The target was a toxin from Syntrophomonadaceae, with the sequence: MADGEVRPRSEVISYLQDIHAKLMLDKINNLIIWPRADRKNERCMEELGLRHNDVADILQSLDEKHYHETVPDFDFPGERLWVFLYQYYEHVLYIKIKLRARVICVSFHGNEYED

The starting antibody Fv, numbered sequentially along each chain, was: VH: QVQLPESGPRLVKPSETLSLTCSVSGESVSNPFYIWTWIRQHPGKGLEWIGNIDHDRSTLYSPSLKTRLTISIDTSKNQFYLRLNSATAADTAVYYCARSSSDGDIDDLSHLAMAVWGQGTTVTVSS VL: DIVMTQSPLSLPVTPGEPASISCRSSQSLVGVDDLTRLDWYLQKPGQSPQLLIYLVSNRASGVPDRFSGSGSGTYFTLKISRVEAEDVGVYYCMQDVGLNYTFGQGTKVEIK

The two are predicted to dock like this:
């Protein structure tokens, strides 16, 4: 079972500011939507009629009220993934991101597809 | 120095299961940057994609093979596998395993292209 | 399924001359992520395929700059500015925008 933790509100706000700054600079080149073997992120985007820049816009609309938890990145020990829940019509989107040189969107799908 | 030798029986009888192993050396199948792929090439014909798997065992299968196909991974042996049930003569081909991207850098990775290929192994389905 | 159609199927060439191969898809290869997912592979005689070009126009590591890719939507071109003897083999385009990845039928390039 993944052991998520809730980080301080000020840390979440600061992290989101860094995310937003990257996307403000260049939302096309500073966002990577992670290609998984089963293509679940792209499949969700197709079902909802969303494209790359729509995902970038949603990420820019995130604030601390969407914040759910921070989880360890089990694939990269010592790194963390920041989880947000975003209401999009009748769907709750499970959004999991990390910031490196670019914004890496690891998960962008309905909550039923949790990583 | 990454190598992907394919292995398994060269002759399979019709209705039996075609089973192949891709043994990965020089890197780990647990690497989250890579997608591991099976491809085949029928005699005198072109390439056909079979399916993908990644480190967390998520898969995508060719629709034409999906009902007979299982791709799996064993991280402790650093191998991934192809099982194709109910073999027929139409499954006679050279089988390749492959890995996505040569870079492995998450900051640069956004494509699924097969950058590293095994040498291929011929499987004949014949009575 | 997205059908990939290559032209020509056979391309005899003279070393030093340019060569051009086209690939047409039955539908757009632009994914929801706004990437055009068209790749090119070369299978030299007796060898496994090797990646040449990914995402339309990006050369894979170690691929000489005489190879270039271009195109958009449903029509794509691989060009070799000056063919060398080592360039012989079968060239395949491939799409991975859908949930069933498909190759073109191949273009055999051989020295005249």
């Amino acid at each position: 079972m993944a052991d998520g933790e809730v980080r301080p509100r000020s840390e979440v706000i600061s992290y989101l500011q860094d995310i937003h700054a990257k996307l403000m600079l260049d939302k096309i080149n500073n966002l990577i939507i992670w290609p998984r073997a089963d293509r679940k992120n792209e499949r969700c985007m197709e079902e909802l009629g969303l494209r790359h820049n729509d995902v970038a816009d949603i990420l820019q609309s995130l604030d601390e009220k969407h914040y759910h938890e921070t989880v360890p990145d089990f694939d990269f020990p010592g790194e963390r993934l920041w989880v947000f829940l975003y209401q999009y019509y009748e769907h709750v989107l499970y959004i999991k991101i990390k910031l490196r040189a670019r914004v890496i969107c690891v998960s962008f799908h309905g909550n039923e597809y949790e990583d | 120095q990454v190598q992907l030798p394919e292995s398994g029986p060269r002759l399979v009888k019709p209705s039996e299961t075609l089973s192949l192993t891709c043994s990965v050396s020089g890197e780990s199948v647990s690497n989250p940057f890579y997608i591991w792929t099976w491809i085949r090439q029928h005699p005198g014909k072109g390439l056909e994609w079979i399916g993908n798997i990644d480190h967390d065992r998520s898969t995508l299968y060719s629709p034409s093979l999906k009902t007979r196909l299982t791709i799996s991974i064993d991280t402790s042996k650093n191998q991934f596998y192809l099982r194709l049930n109910s073999a027929t003569a139409a499954d006679t081909a050279v089988y390749y395993c492959a890995r996505s991207s040569s870079d492995g850098d998450i900051d640069d990775l956004s494509h699924l292209a097969m950058a590293v290929w095994g040498q291929g192994t011929t499987v004949t389905v014949s009575s | 399924d997205i059908v990939m159609t290559q032209s020509p199927l056979s391309l005899p060439v003279t070393p030093g001359e340019p060569a051009s191969i086209s690939c047409r898809s039955s539908q757009s290869l632009v994914g929801v992520d706004d990437l055009t997912r068209l790749d090119w592979y070369l299978q030299k005689p007796g060898q496994s395929p090797q990646l040449l070009i990914y995402l339309v126009s990006n050369r894979a590591s170690g691929v000489p700059d005489r190879f270039s890719g271009s195109g958009s939507g449903t029509y794509f071109t691989l060009k070799i500015s000056r063919v060398e003897a080592e360039d012989v083999g079968v060239y395949y385009c491939m799409q991975d925008v859908g949930l069933n990845y498909t190759f073109g039928q191949g273009t055999k390039v051989e020295i005249k």

All structures and binding outcomes were predicted, and none was tested experimentally.

## Variant 1

The VH S58R/L60I/D107N variant was predicted to bind less strongly than the starting Fv, which remained the working design. VH R58 placed a positive charge beside target R36, which lost its salt bridges to VH D54 and D56. VH I60 met target R39, while VH N107 exchanged a backbone hydrogen bond to target R102 for contact with R100. Repulsion between the arginines was a plausible cause, although it was not isolated.

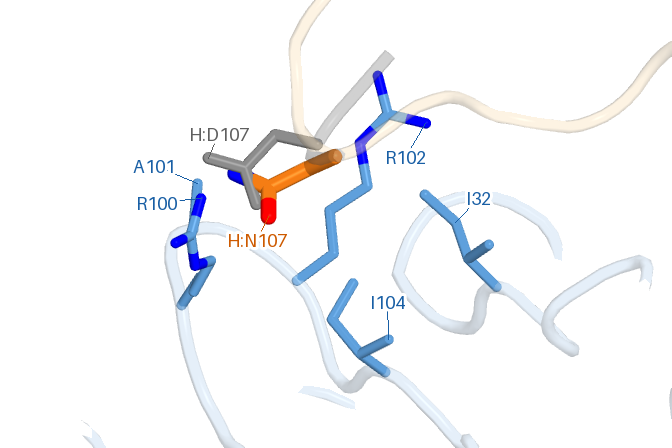
VH D107N near target R100 and R102, with the old side chain in gray, the new one in orange and target residues in blue. Throughout, dashed lines are the polar contacts of just the one model drawn; a bond that most other predictions lack is treated as absent in the text.

## Variant 2

Modelled binding by the VH L109R/L112I and VL Y101V variant trailed that of the working design. Valine could not replace the hydrogen bond from VL Y101 to target R39, and VH I112 largely withdrew from target P35 and R39. VH R109 made only glancing contacts, so the looser hold on target R39 may have gone uncompensated.

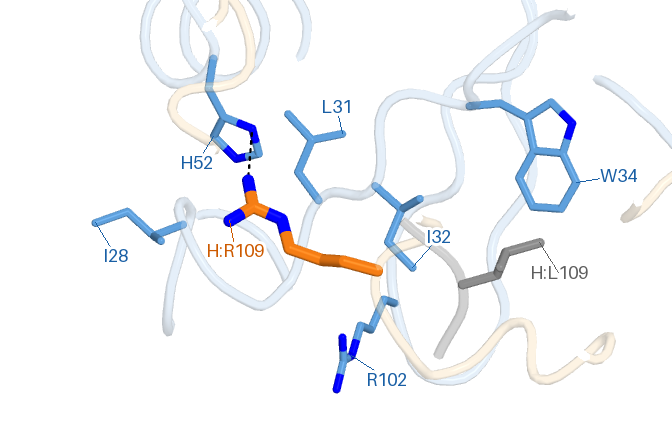
VH L109R with target I32, W34 and R102.

## Variant 3

With VH S100M/I106V/S110I, the predicted association improved, and this became the working design. VH V106 gave up contacts with target W34, F76, R100 and I104, VH I110 only grazed target R102, and VH M100 made no steady contact. Elsewhere, VH L60 settled against target R39 and VH L109 against target P35, while VL D33 no longer sat close to the like-charged target E42. The substituted residues' own contacts did not explain the gain, which may have reflected this wider adjustment.

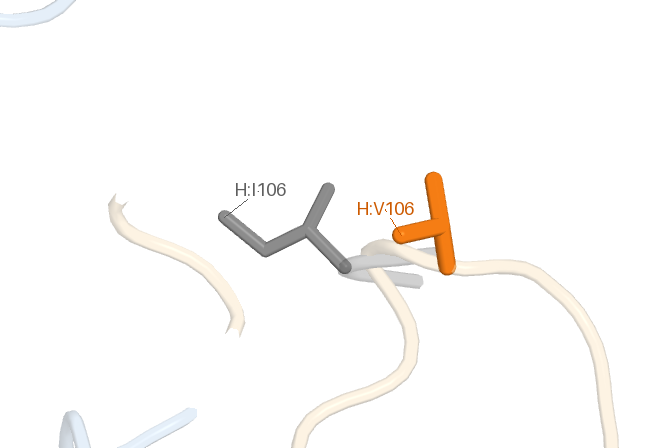
VH I106V, with the old binder laid onto the new pose and no target residue close enough to draw.

## Variant 4

The VH D107E and VL G98D/L99D variant was predicted to bind more strongly and was carried forward. VL D99 formed salt bridges with target R39 and R43, where leucine had simply rested against R43. The longer VH E107 bridged to target R100, which aspartate had scarcely reached. The backbone hydrogen bonds to target R39 from VL positions 96 and 98 gave way to one from VL V97. Pairing carboxylates with these arginines probably accounted for the improvement.

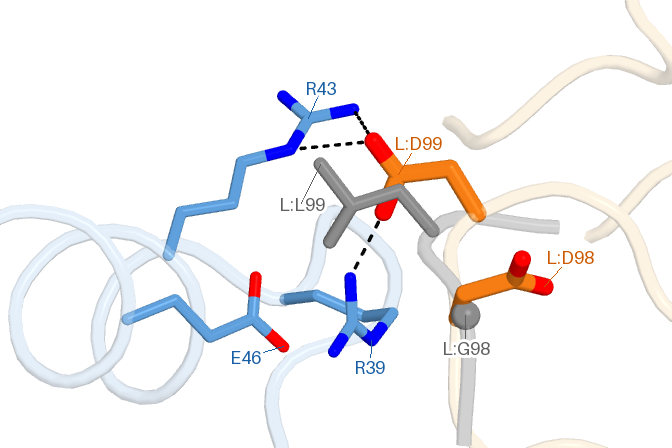
VL G98D/L99D with target R39, R43 and E46.

## Variant 5

Computed binding by the VH I35N/L109K and VL D34E variant fell below that of the working design. VL E34 lay against target H52 and lacked aspartate's salt bridge to R51, suggesting that a longer acid did not suit every site. VH K109 retained target W34 and P35 but lost the nonpolar I32, whereas VH N35 still contacted target A37.

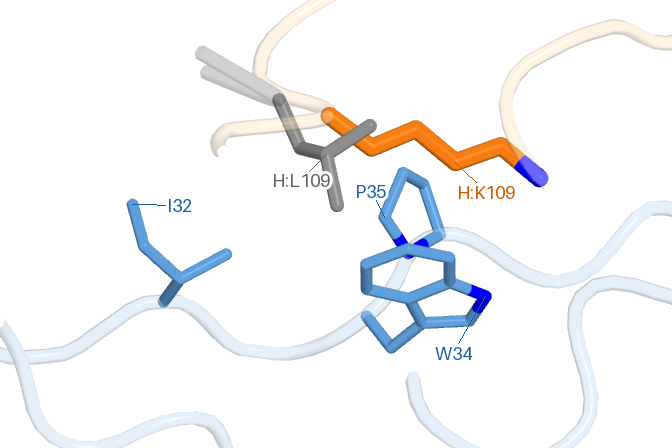
VH L109K with target I32, W34 and P35.

## Variant 6

With VH P32T and VL V32A/D33G, the predicted association deteriorated sharply. VH P32 had rested on target D75 and F76, and VL V32 on target E42, M45 and E46, with a backbone hydrogen bond to H52. The variant could not be placed reliably, so its contacts were unknown. Reduced packing and more flexible loops were possible explanations.

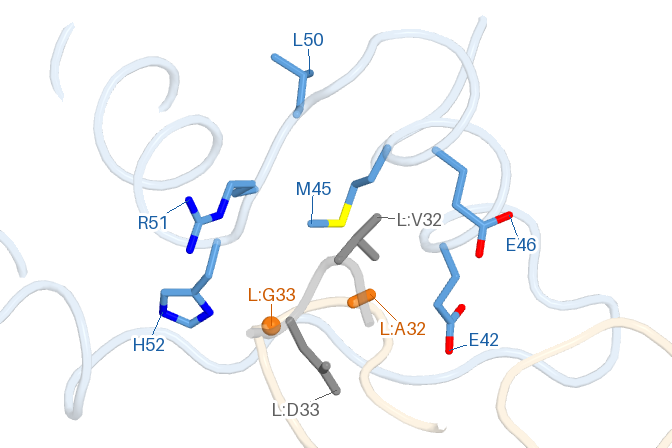
VL V32A/D33G with target E42, M45, E46 and H52.

## Variant 7

Predicted binding by the VH I110T and VL D33H variant surpassed that of the working design, which it replaced. VL D33 had only brushed target H52, whereas histidine fitted against target I33 and E42 and hydrogen-bonded to the latter. VH T110 lightly touched target I32, and VH D105 gained a salt bridge to target R102. A hydrogen-bond donor probably suited the glutamate better than another acid, although either substitution could have contributed.

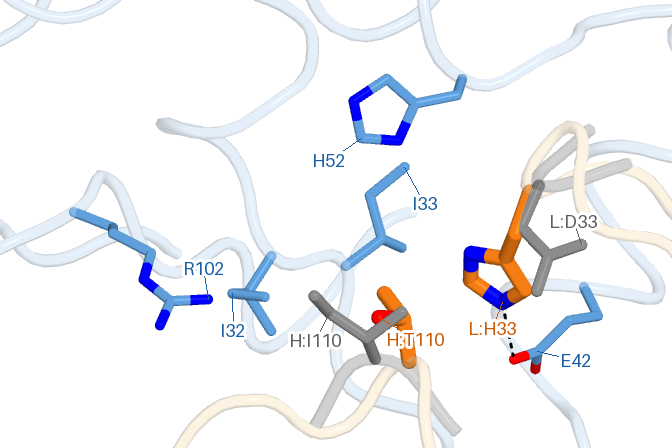
VL D33H and VH I110T with target I32, I33, E42, H52 and R102.

## Variant 8

The VH A115D and VL V32N/H33N variant was expected to bind less strongly. VL N32 kept the backbone bond to target H52 and contact with M45 but lost E42 and E46. VL N33 lay against target H52, giving up histidine's interactions with I33 and E42. Since VH position 115 made no steady contact in either form, the VL losses seemed the likelier cause.

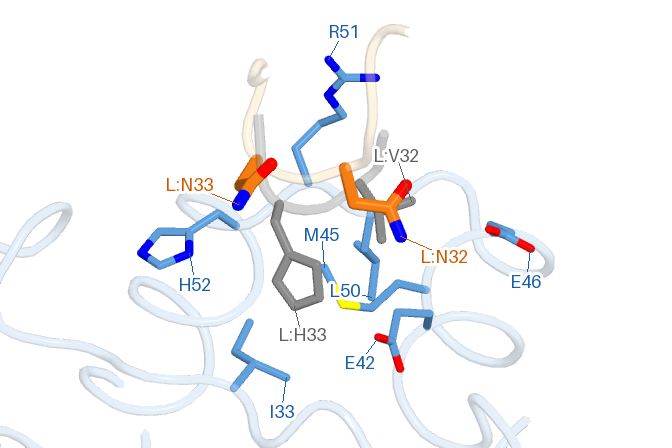
VL V32N/H33N with target I33, E42, M45, E46 and H52.

## Variant 9

With VH L109I and VL G31A, the modelled association weakened. VH I109 still covered target I32, W34 and P35, and VL A31 kept the backbone hydrogen bond to target R51. The contacts therefore offered no explanation, although altered branching or the loss of glycine's flexibility might have strained a loop.

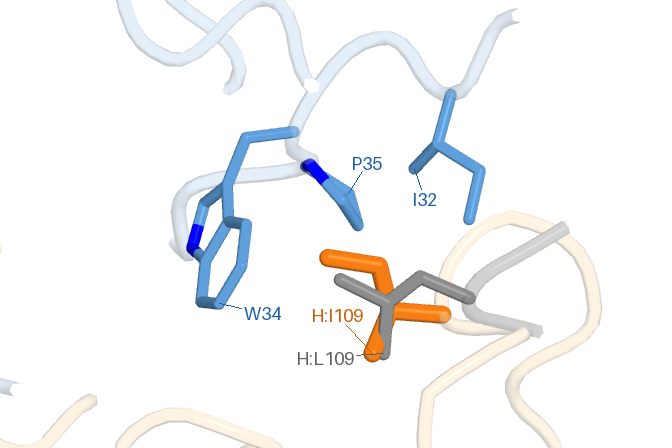
VH L109I with target I32, W34 and P35.

## Variant 10

The VH I53V and VL D98G variant was predicted to bind about as strongly as the working design, which was retained. VH V53, like isoleucine, only skimmed target A37. The restored VL G98 regained its backbone hydrogen bond to target R39, and VH D56 bridged to target R36. The result suggested that VL D98 had not been essential to the gain in variant 4.

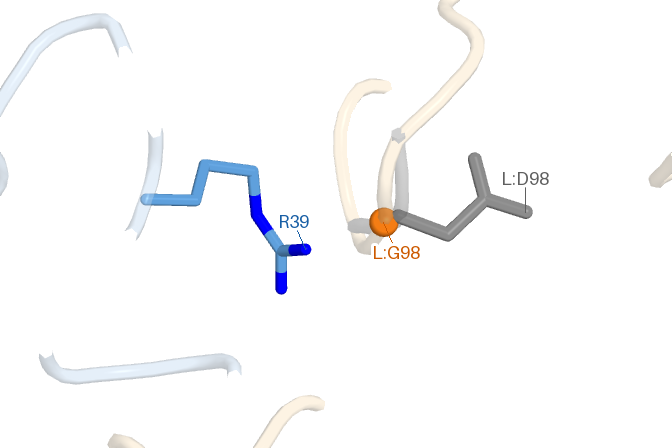
VL D98G with target R39.

## Variant 11

Computed binding by the VH P32R and VL D99K variant fell far behind that of the working design. The charge reversal removed the salt bridges to target R39 and R43 and probably introduced repulsion. VH R32 gained a hydrogen bond to the backbone of target D75 but lost proline's contact with W34. The salt bridge from VH D105 to target R102 also disappeared.

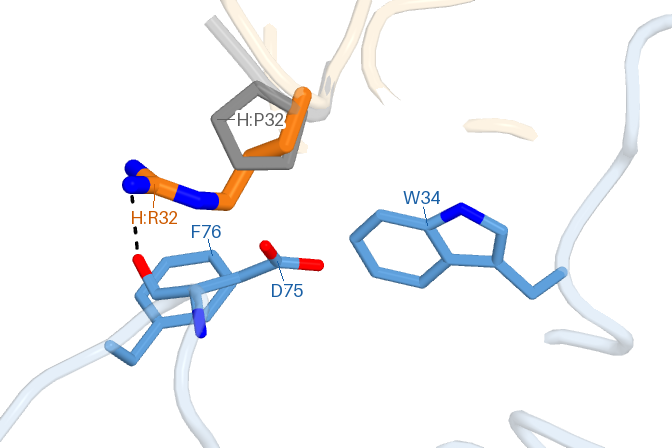
VH P32R with target W34, D75 and F76.

## Variant 12

With VH P32I/D105S, the predicted association deteriorated greatly. VH I32 contacted target W34, D75 and F76 as proline had, but the neutral VH S105 lost the salt bridge to target R102. That was the clearest loss, although proline's rigidity may also have mattered.

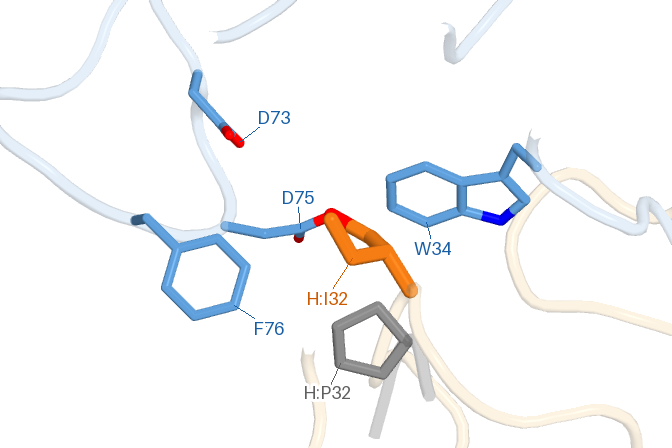
VH P32I with target W34, D75 and F76.

## Variant 13

The VH I53K/L109N and VL H33K variant was predicted to bind far less strongly. It replaced the VH leucine that had covered target I32, W34 and P35 and the VL histidine that had bonded to target E42, and it put a charge at VH position 53, previously marginal to the interface. No dependable arrangement of the complex emerged, so lost packing remained a conjecture.

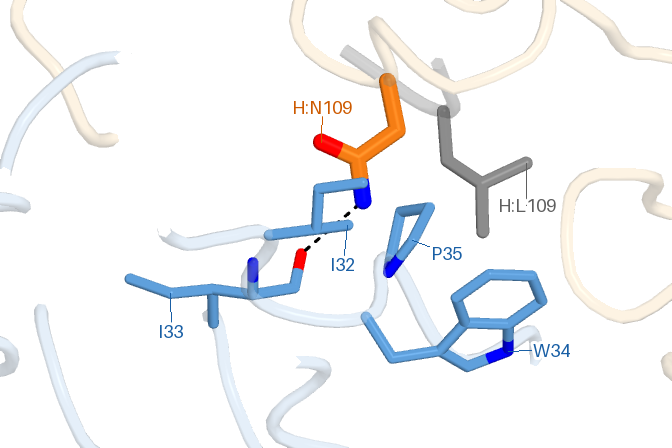
VH L109N with target I32, I33, W34 and P35.

## Variant 14

Modelled binding by the VH E107D and VL D99V variant trailed that of the working design. The shorter VH D107 no longer bridged to target R100, VL V99 could not pair with target R39 or R43, and VH D105 lost its bridge to target R102. These losses supported the electrostatic interpretation of variant 4 without separating the two positions.

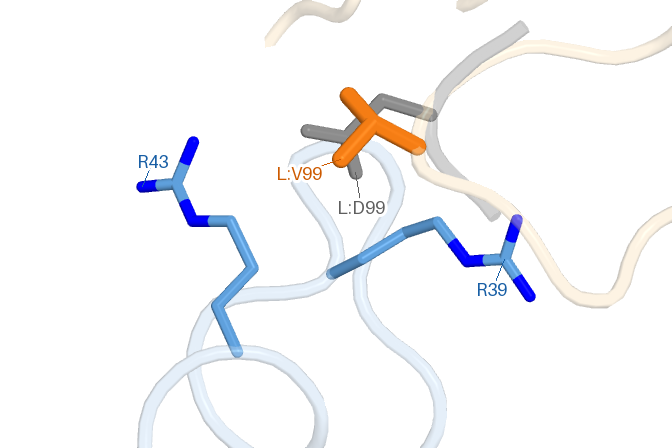
VL D99V with target R39 and R43.

## The resulting design

Variant 7 was the best design overall and was predicted to bind far more strongly than the starting Fv, through a confidently modelled interface. It carried VH S100M/I106V/D107E/S110T and VL D33H/G98D/L99D.

Its sequence was: VH: QVQLPESGPRLVKPSETLSLTCSVSGESVSNPFYIWTWIRQHPGKGLEWIGNIDHDRSTLYSPSLKTRLTISIDTSKNQFYLRLNSATAADTAVYYCARMSSDGDVEDLTHLAMAVWGQGTTVTVSS VL: DIVMTQSPLSLPVTPGEPASISCRSSQSLVGVHDLTRLDWYLQKPGQSPQLLIYLVSNRASGVPDRFSGSGSGTYFTLKISRVEAEDVGVYYCMQDVDDNYTFGQGTKVEIK

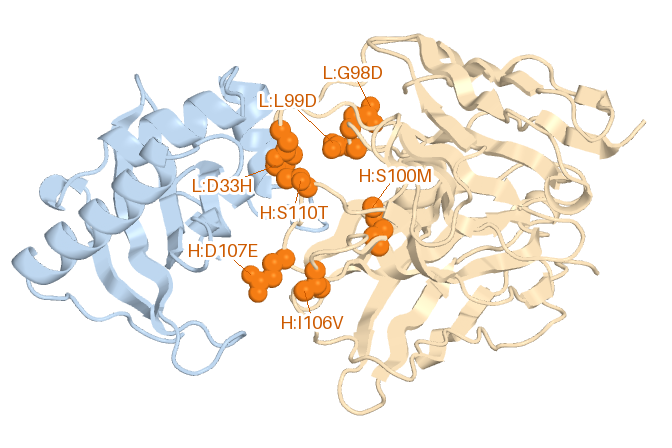
The final complex, with the target in pale blue, the binder in pale orange and side chains that differ from the start as orange spheres.

The predictions favored acidic side chains of suitable length opposite the target's arginines: VL D99 for R39 and R43, VL D34 for R51, VH E107 for R100, and VH D105 and D108 for R102. They also favored nonpolar packing, with VH L109 on target I32, W34 and P35, VH P32 and F33 on target W34 and F76, and VL V32 along the target helix bearing E42, M45 and E46. At VL position 33, the preferred residue was a histidine that could both lie against target E42 and hydrogen-bond to it.

The predictions disfavored placing positive charges near the target's arginines, removing or resizing the paired acids, and replacing VH P32, VH L109 or VL V32. Because every variant combined substitutions, each preference remained an inference from changes made together.